Nanobody variants against the potassium transporter TrkA

The surface this nanobody covers on TrkA, a potassium transporter protein from Actinomycetota, is made mostly of beta strands, where hydrophobic and aromatic side chains lie among polar ones. Adjoining loops add a proline-glycine pair and an acidic stretch. All structures and binding effects described here are computed, not measured.

Target sequence, possibly a single domain: MHIDRTTVPGSGTLHHIVTRGGIRLAVLVGRDGDRQVFVYDDAKDEPATEVLLAPDEADGLAEILHSRPIADRVRTLERRVDALIGERGS

Starting nanobody: EVQLVESGGGLVQPGGSLRLSCAASGFTSNYSIDYWVRQAPGKGLEWVATILSFSGRTYYVDSVKGRFTISRDNAKKSLYLQMNSLRAEDTAVYYCARIPLTFDSGSGGLPGFEYRGQGTLVTVSS

Modelled complex:
Amino acid sequence: MHIDRTTVPGSGTLHHIVTRGGIRLAVLVGRDGDRQVFVYDDAKDEPATEVLLAPDEADGLAEILHSRPIADRVRTLERRVDALIGERGS
Amino acid sequence: EVQLVESGGGLVQPGGSLRLSCAASGFTSNYSIDYWVRQAPGKGLEWVATILSFSGRTYYVDSVKGRFTISRDNAKKSLYLQMNSLRAEDTAVYYCARIPLTFDSGSGGLPGFEYRGQGTLVTVSS
């Protein structure tokens, strides 16, 4: 996956994304934490679809897309801390 | 080639109004992020206002909120900045700028490209 970033003064950061499958996306991460997602057609240079996500909607979508949800990552970290504390006590 | 040309600057008294125009030519699409920046004498560039061409959403630096309005006219390929209740601290050279949202069309659609005009001087003085 290829990602290029452009700072947009006063608005946020624009990300241009090309997936391995050749799908073109752009994401504007706004200074207020909202995101605008642009999806491009294969044949067209202009966005075909745009989606506005509020900050909480973006966080929820990110959790769905993440390969290891934050709850699982926290649980894994807790087990590692417990193991480290046990080693010191032994 | 792509070009942005500002106009409408001049000398105005405090409390007065000006409308800046930015004519865009050579761009293959109207999908872009357009903005105004300004440079006061002896200072760096300051961002003023942004408009997203696809949604019409606008953003302003706090010092101009309620006084300045950014707009665009796709048919005339023009970006505008309406400046009301002008103050001495608004004195600057004003530049319009564009970041295209086109992906592959011309070099102007690539990440990291910003197009900017040559500027128009606004002087607010008694």

Numbering is sequential along each chain, not an antibody scheme. The nanobody's binding loops are CDR1, CDR2 and CDR3. Each round mutates the baseline, the best design so far, and is judged against it.

Round 1. Q: What follows from mutating leucine 110 to proline and glutamate 114 to threonine, both in CDR3? A: A predicted gain, and the pair enters the baseline. Neither position has a lasting target contact beforehand, and afterward Thr114 only grazes the target's Thr6. The contacts do not explain the gain, and neither mutation can be credited alone.

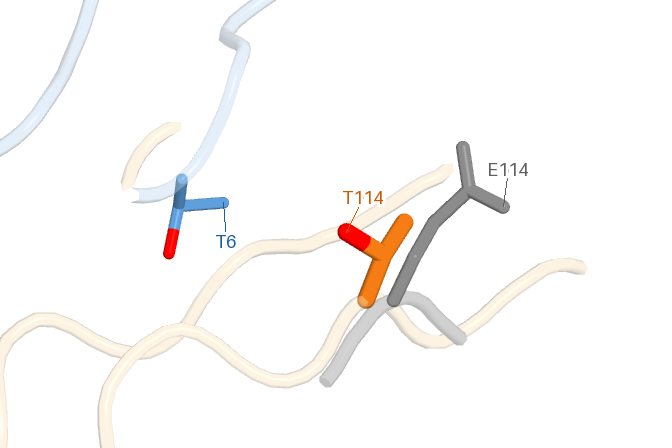
Glutamate 114 to threonine near target Thr6, with the old side chain gray, the new one orange and the target blue. Here and below, any dashes link polar atoms that lie close in one sampled model; some don't hold up in repeat predictions, and the text doesn't count them.

Round 2. Q: How does the design fare with phenylalanine 54 to glycine in CDR2 and phenylalanine 103 to aspartate in CDR3? A: It is expected to be a far weaker binder, so the baseline stays. Phe54 lies against target residues Pro47 to Glu50, and Phe103 against the target's His16, Ile17, Val18, Arg24, Leu25 and Tyr40. Without these rings the nanobody cannot be placed reliably, probably because so much packing disappears.

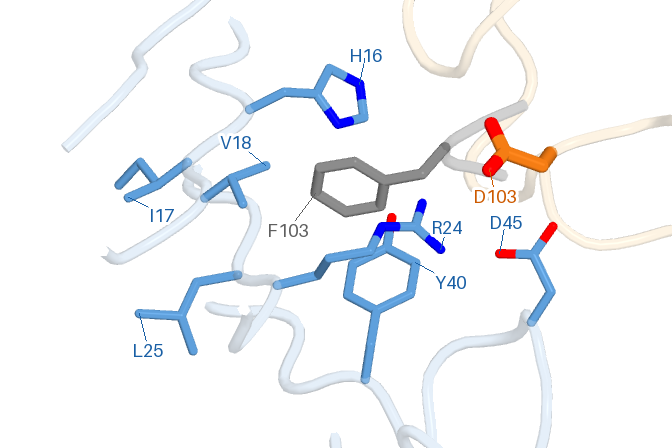
Phenylalanine 103 to aspartate, with target residues including His16, Val18, Arg24 and Tyr40.

Round 3. Q: What about tyrosine 59 to serine in CDR2 with aspartate 104 to asparagine in CDR3? A: Predicted binding is essentially unchanged, and neither is kept. Position 59 trades a hydrogen bond to target Gln36 for one to the backbone of target Gly10. Asn104, like the similarly sized aspartate, hydrogen-bonds to target Asp45. These exchanges may roughly balance.

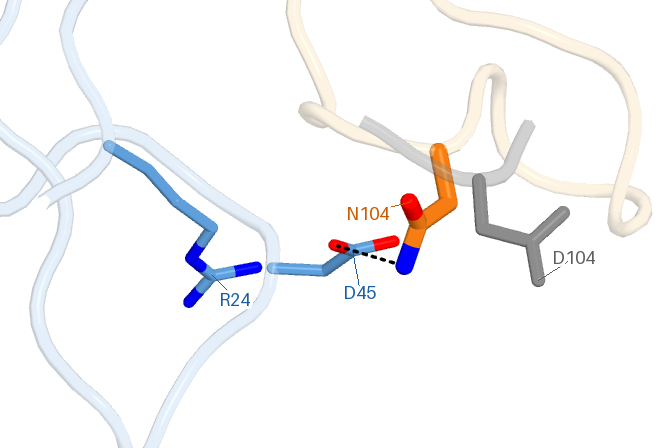
Aspartate 104 to asparagine beside target Arg24 and Asp45.

Round 4. Q: What does serine 29 to arginine in CDR1 do? A: It is predicted to improve binding and joins the baseline. Arginine gives up serine's hydrogen bond to target Glu46 but still rests against that residue, which now bonds to the backbone of binder Asn30. Binder Pro111 also reaches target Asp4. A long, positive side chain plausibly suits the acidic loop.

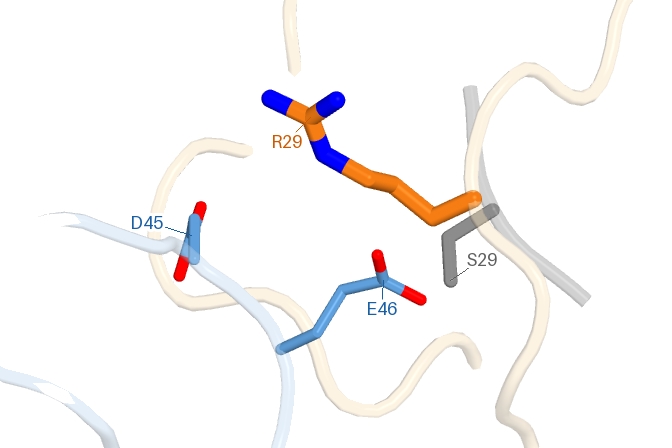
Serine 29 to arginine beside target Asp45 and Glu46.

Round 5. Q: What is the effect of tyrosine 59 to histidine in CDR2 plus leucine 101 to proline in CDR3? A: A large predicted loss, and both are dropped. In the baseline, Tyr59 bonds to target Gln36, while Leu101 touches the target's Leu14, Phe38 and Pro47 and bonds through its backbone to target Tyr40. The variant has no dependable modelled position. Proline restricts the backbone and lacks an amide hydrogen, which may matter, but histidine could contribute too.

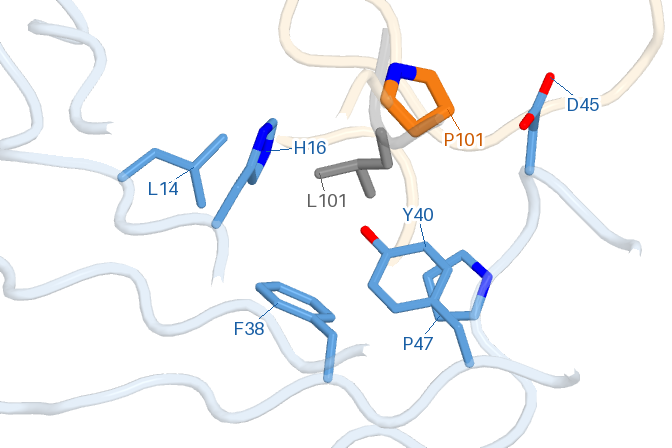
Leucine 101 to proline, with target residues including Leu14, Phe38, Tyr40 and Pro47.

Round 6. Q: How does aspartate 104 to tyrosine in CDR3 compare with the baseline? A: Predicted binding is reduced, so aspartate stays. Tyrosine keeps the backbone hydrogen bond to target Asp45 and adds packing against it, which leaves the loss unexplained by the contacts.

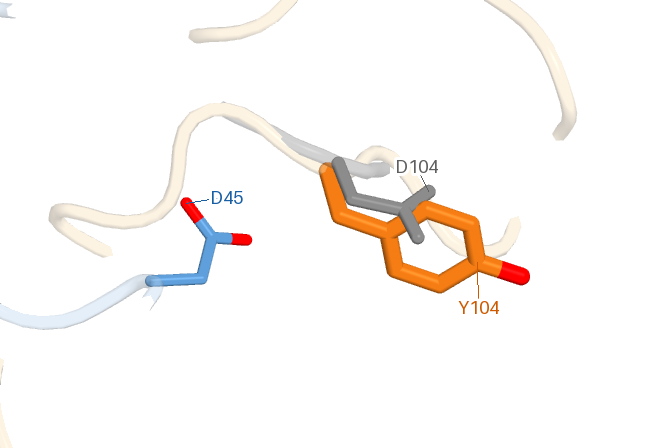
Aspartate 104 to tyrosine next to target Asp45.

Round 7. Q: What comes of tyrosine 35 to leucine in CDR1 with leucine 52 to tyrosine in CDR2? A: The pair is predicted to impair binding and is set aside. Leu35 still meets target Pro9, and Tyr52 stays against target Leu28 while adding packing and a hydrogen bond with target Gln36. However, Trp47 in the binder's framework loses its bond to the Pro9 backbone, which may outweigh the additions.

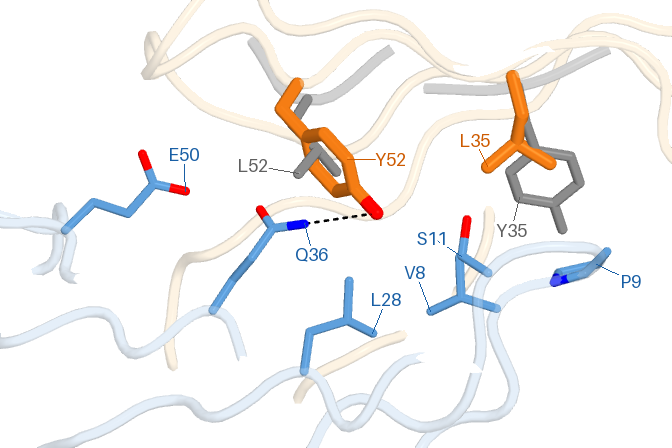
Leucine 52 to tyrosine and tyrosine 35 to leucine, with target residues including Pro9, Leu28 and Gln36.

Round 8. Q: What happens with proline 100 to glycine and phenylalanine 103 to methionine in CDR3? A: Predicted binding is sharply reduced, and the baseline stands. Position 100 only brushes target His16 either way. Met103 still reaches the target's His16, Arg24 and Tyr40 but not Ile17, Val18 or Leu25, and binder Thr102 and Asp104 lose backbone hydrogen bonds. Methionine may cover this patch less fully than a ring, and glycine may loosen the loop.

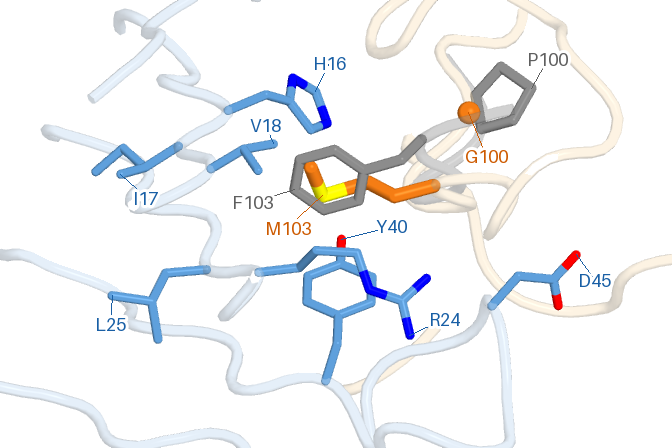
Phenylalanine 103 to methionine and proline 100 to glycine, with target residues including His16, Val18 and Leu25.

Round 9. Q: What does aspartate 104 to arginine in CDR3 bring? A: A predicted loss, so it is not adopted. Arginine forms a salt bridge with target Asp45, but the backbone bonds from binder positions 103 and 104 to that residue vanish, and binder Leu101 leaves target Leu14. Since asparagine appears tolerated and tyrosine does not, size may matter more here than charge.

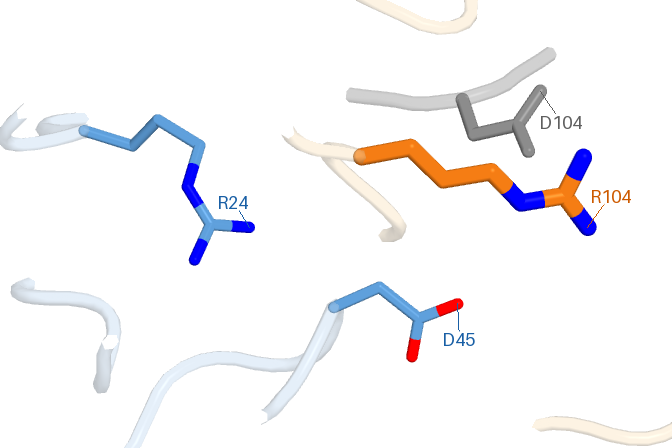
Aspartate 104 to arginine beside target Arg24 and Asp45.

Round 10. Q: What results from tyrosine 31 to arginine in CDR1 and threonine 102 to valine in CDR3? A: The variant is expected to be a weaker binder and is not kept. The new arginine retains contact with the target's Glu46 and Pro47 and adds a salt bridge to Glu46. Valine preserves threonine's backbone bond to target His16 and its contact with target Asp45. The contacts offer no clear cause.

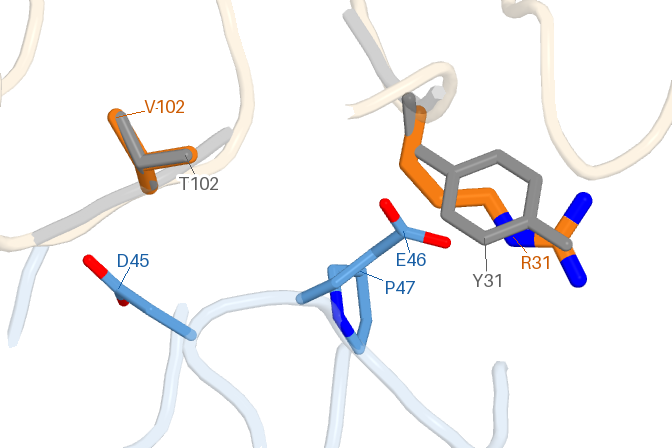
Tyrosine 31 to arginine and threonine 102 to valine, with target Asp45, Glu46 and Pro47.

Round 11. Q: And threonine 102 to isoleucine in CDR3, alone? A: This is predicted to impair binding severely, and the baseline holds. Isoleucine merely skims the target's His16 and Tyr40, losing threonine's backbone bond to His16 and its packing on target Asp45. Binder Leu101 also parts from target Pro47, and binder Phe103 loses its bond to Asp45. A larger hydrophobic side chain seems to unseat this stretch of loop.

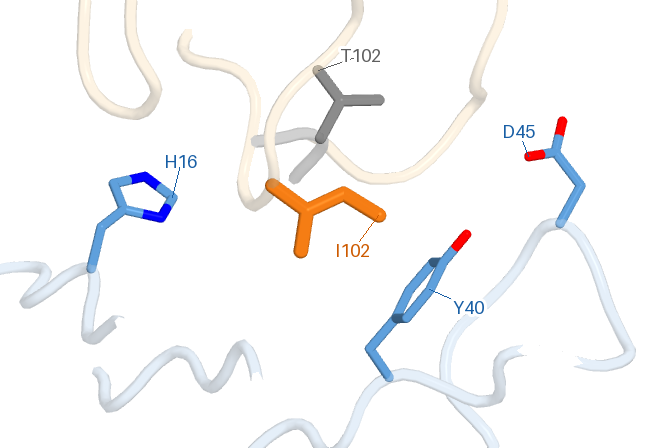
Threonine 102 to isoleucine among target His16, Tyr40 and Asp45.

Round 12. Q: How do arginine 29 to lysine and tyrosine 35 to histidine, both in CDR1, fare? A: They give a large predicted loss and are discarded. Lys29 stays against target Glu46 and forms a salt bridge with target Asp45, while position 35 shifts from target Pro9 to Val8. Binder Trp47 loses its Pro9 bond, as in round 7, and binder Phe54 and Leu101 lose some packing. Tyr35 may help seat the nanobody, though its effect is not isolated.

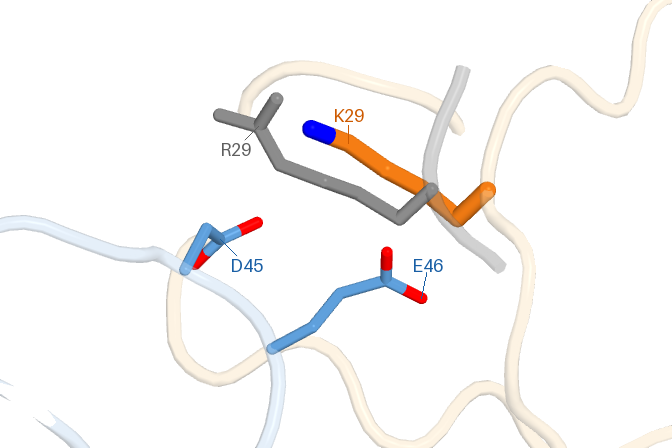
Arginine 29 to lysine beside target Asp45 and Glu46.

Round 13. Q: What does phenylalanine 54 to serine in CDR2 do? A: Predicted binding is reduced, so phenylalanine remains. The ring spans the target's Phe38, Pro47, Ala48, Thr49 and Glu50, whereas serine offers just a hydrogen bond to Glu50. That polar contact apparently cannot replace broad packing.

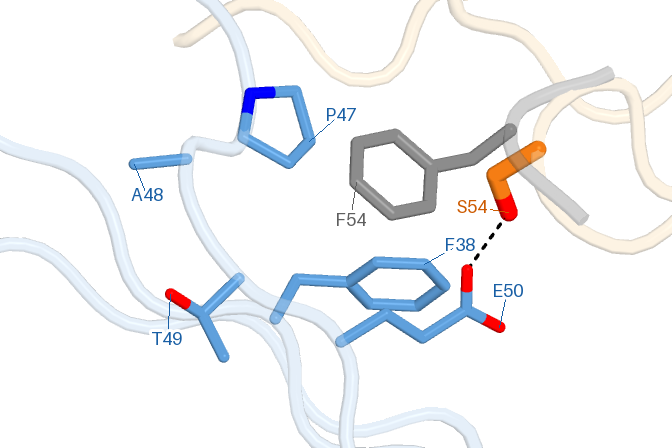
Phenylalanine 54 to serine, with target Phe38 and Pro47 through Glu50.

Round 14. Q: What is the effect of leucine 101 to isoleucine in CDR3? A: The design is expected to be a much weaker binder, and leucine stays. Isoleucine keeps target Phe38 and the backbone bond to target Tyr40 but loses the target's Leu14 and Pro47. Backbone bonds from binder Asn30, Thr102 and Phe103 also go. The two side chains are equal in size, so branching closer to the backbone is the likely problem.

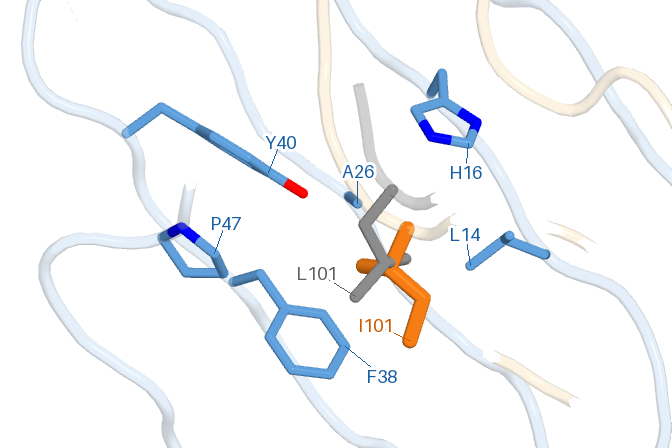
Leucine 101 to isoleucine, with target residues including Leu14, Phe38 and Pro47.

Round 15. Q: What follows from tyrosine 59 to glutamate in CDR2 with threonine 102 to serine in CDR3? A: Predicted binding is improved, and both enter the baseline. Position 59 moves its hydrogen bond from target Gln36 to Ser11. Ser102 stays against target Asp45, though without the backbone bond to target His16. Binder Arg29 gains a salt bridge to Asp45 and a bond to the backbone of target Lys44, and binder Trp47 meets target Arg31. A closer fit around the acidic loop may contribute.

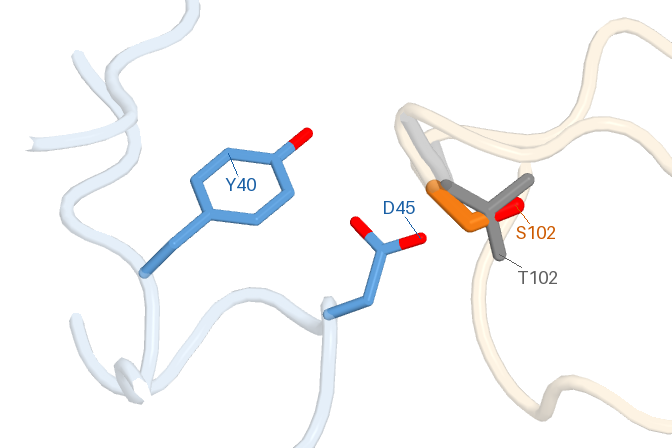
Threonine 102 to serine near target Tyr40 and Asp45.

Round 16. Q: How does leucine 101 to valine in CDR3 compare? A: The predicted loss is large, and the baseline is retained. Valine keeps the backbone bonds to the target's His16 and Tyr40 and still touches target Phe38, but not Leu14 or Pro47. Like isoleucine, it branches next to the backbone, which suggests that leucine's shape is what fits.

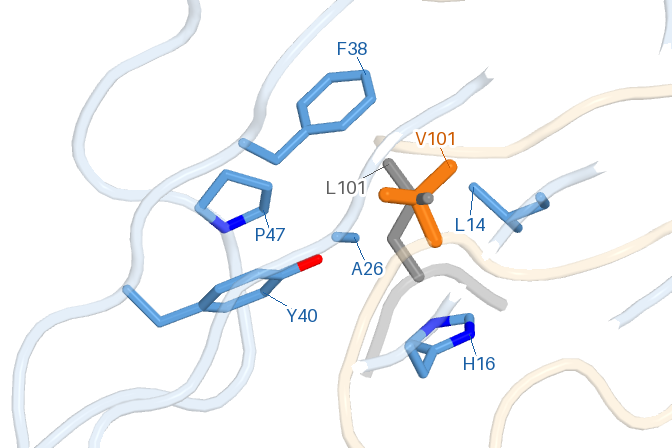
Leucine 101 to valine, with target residues including Leu14, Phe38 and Pro47.

Round 17. Q: What about phenylalanine 54 to serine in CDR2 together with phenylalanine 113 to threonine in CDR3? A: The combination is predicted to impair binding and is left behind. Ser54 again replaces broad packing with a hydrogen bond to target Glu50, while position 113 has no persistent target contact in either form. Round 13 suggests that the serine could account for the loss.

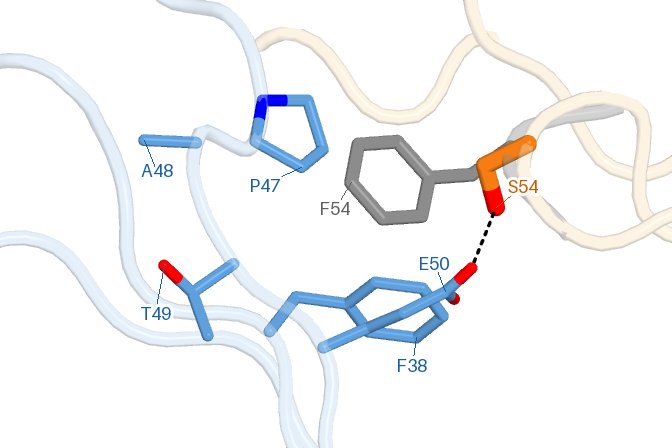
Phenylalanine 54 to serine against target Phe38 and Pro47 through Glu50.

Round 18. Q: What happens on reverting glutamate 59 to tyrosine in CDR2? A: Predicted binding is about the same, and glutamate stays. The hydrogen bond returns from target Ser11 to Gln36, and binder Arg57 stops resting against the target's Gln36 and Leu52. Because this variant keeps Ser102, it points to that serine as the main source of the predicted gain in round 15.

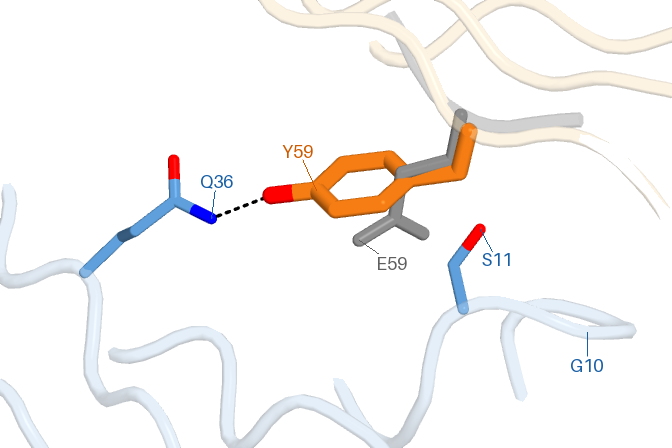
Glutamate 59 to tyrosine near target Gly10, Ser11 and Gln36.

Round 19. Q: What comes of serine 55 to isoleucine in CDR2 with phenylalanine 103 to lysine in CDR3? A: Predicted binding is greatly reduced, and neither is kept. Position 55 makes only glancing contact before and after. Lys103 holds the backbone bond to target Asp45 but loses all of the ring's packing. A flexible, charged chain probably suits this partly hydrophobic patch poorly, especially near target Arg24.

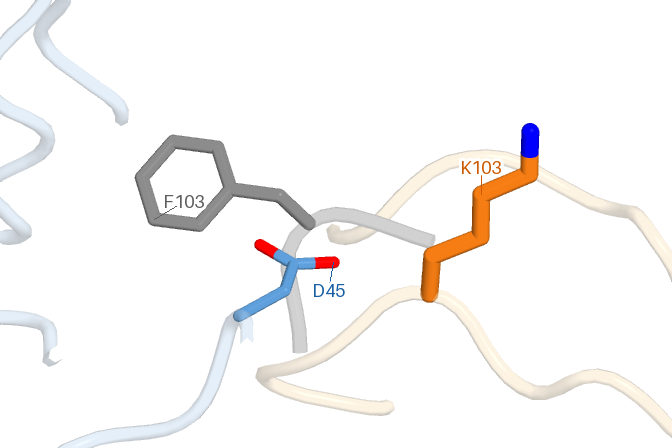
Phenylalanine 103 to lysine near target Asp45, with the old binder overlaid on the new pose.

The best design overall is the baseline from round 15, which is expected to be a far stronger binder than the start. It carries serine 29 to arginine, tyrosine 59 to glutamate, threonine 102 to serine, leucine 110 to proline and glutamate 114 to threonine.

Final nanobody: EVQLVESGGGLVQPGGSLRLSCAASGFTRNYSIDYWVRQAPGKGLEWVATILSFSGRTEYVDSVKGRFTISRDNAKKSLYLQMNSLRAEDTAVYYCARIPLSFDSGSGGPPGFTYRGQGTLVTVSS

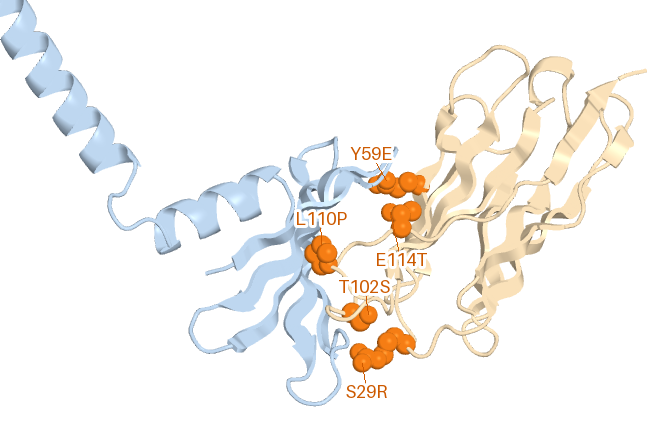
The whole final complex, with the target pale blue, the binder pale orange and side chains that differ from the start as orange spheres.

On TrkA's strands, the predictions favor hydrophobic side chains of the right shape. These are leucine at binder position 101, against the target's Leu14, Phe38 and Pro47, and phenylalanine at 54, across target Phe38 and Pro47 to Glu50. Phenylalanine also appears preferred at 103, over the patch around target Val18 and Leu25, although it is only ever replaced alongside another mutation. The same caution applies to binder Tyr35, which sits with Trp47 on target Pro9.

At the target's acidic Asp45 and Glu46, the predictions favor arginine at binder position 29, a small polar residue such as serine at 102, and a compact aspartate or asparagine at 104. Position 59 is more forgiving, accepting tyrosine, glutamate and apparently serine. The changes to avoid are isoleucine or valine at 101, bulk at 102 or 104, and removal of the rings at 54 and 103. A new salt bridge or hydrogen bond is no assurance of a predicted gain when it comes at the cost of existing packing or backbone bonds.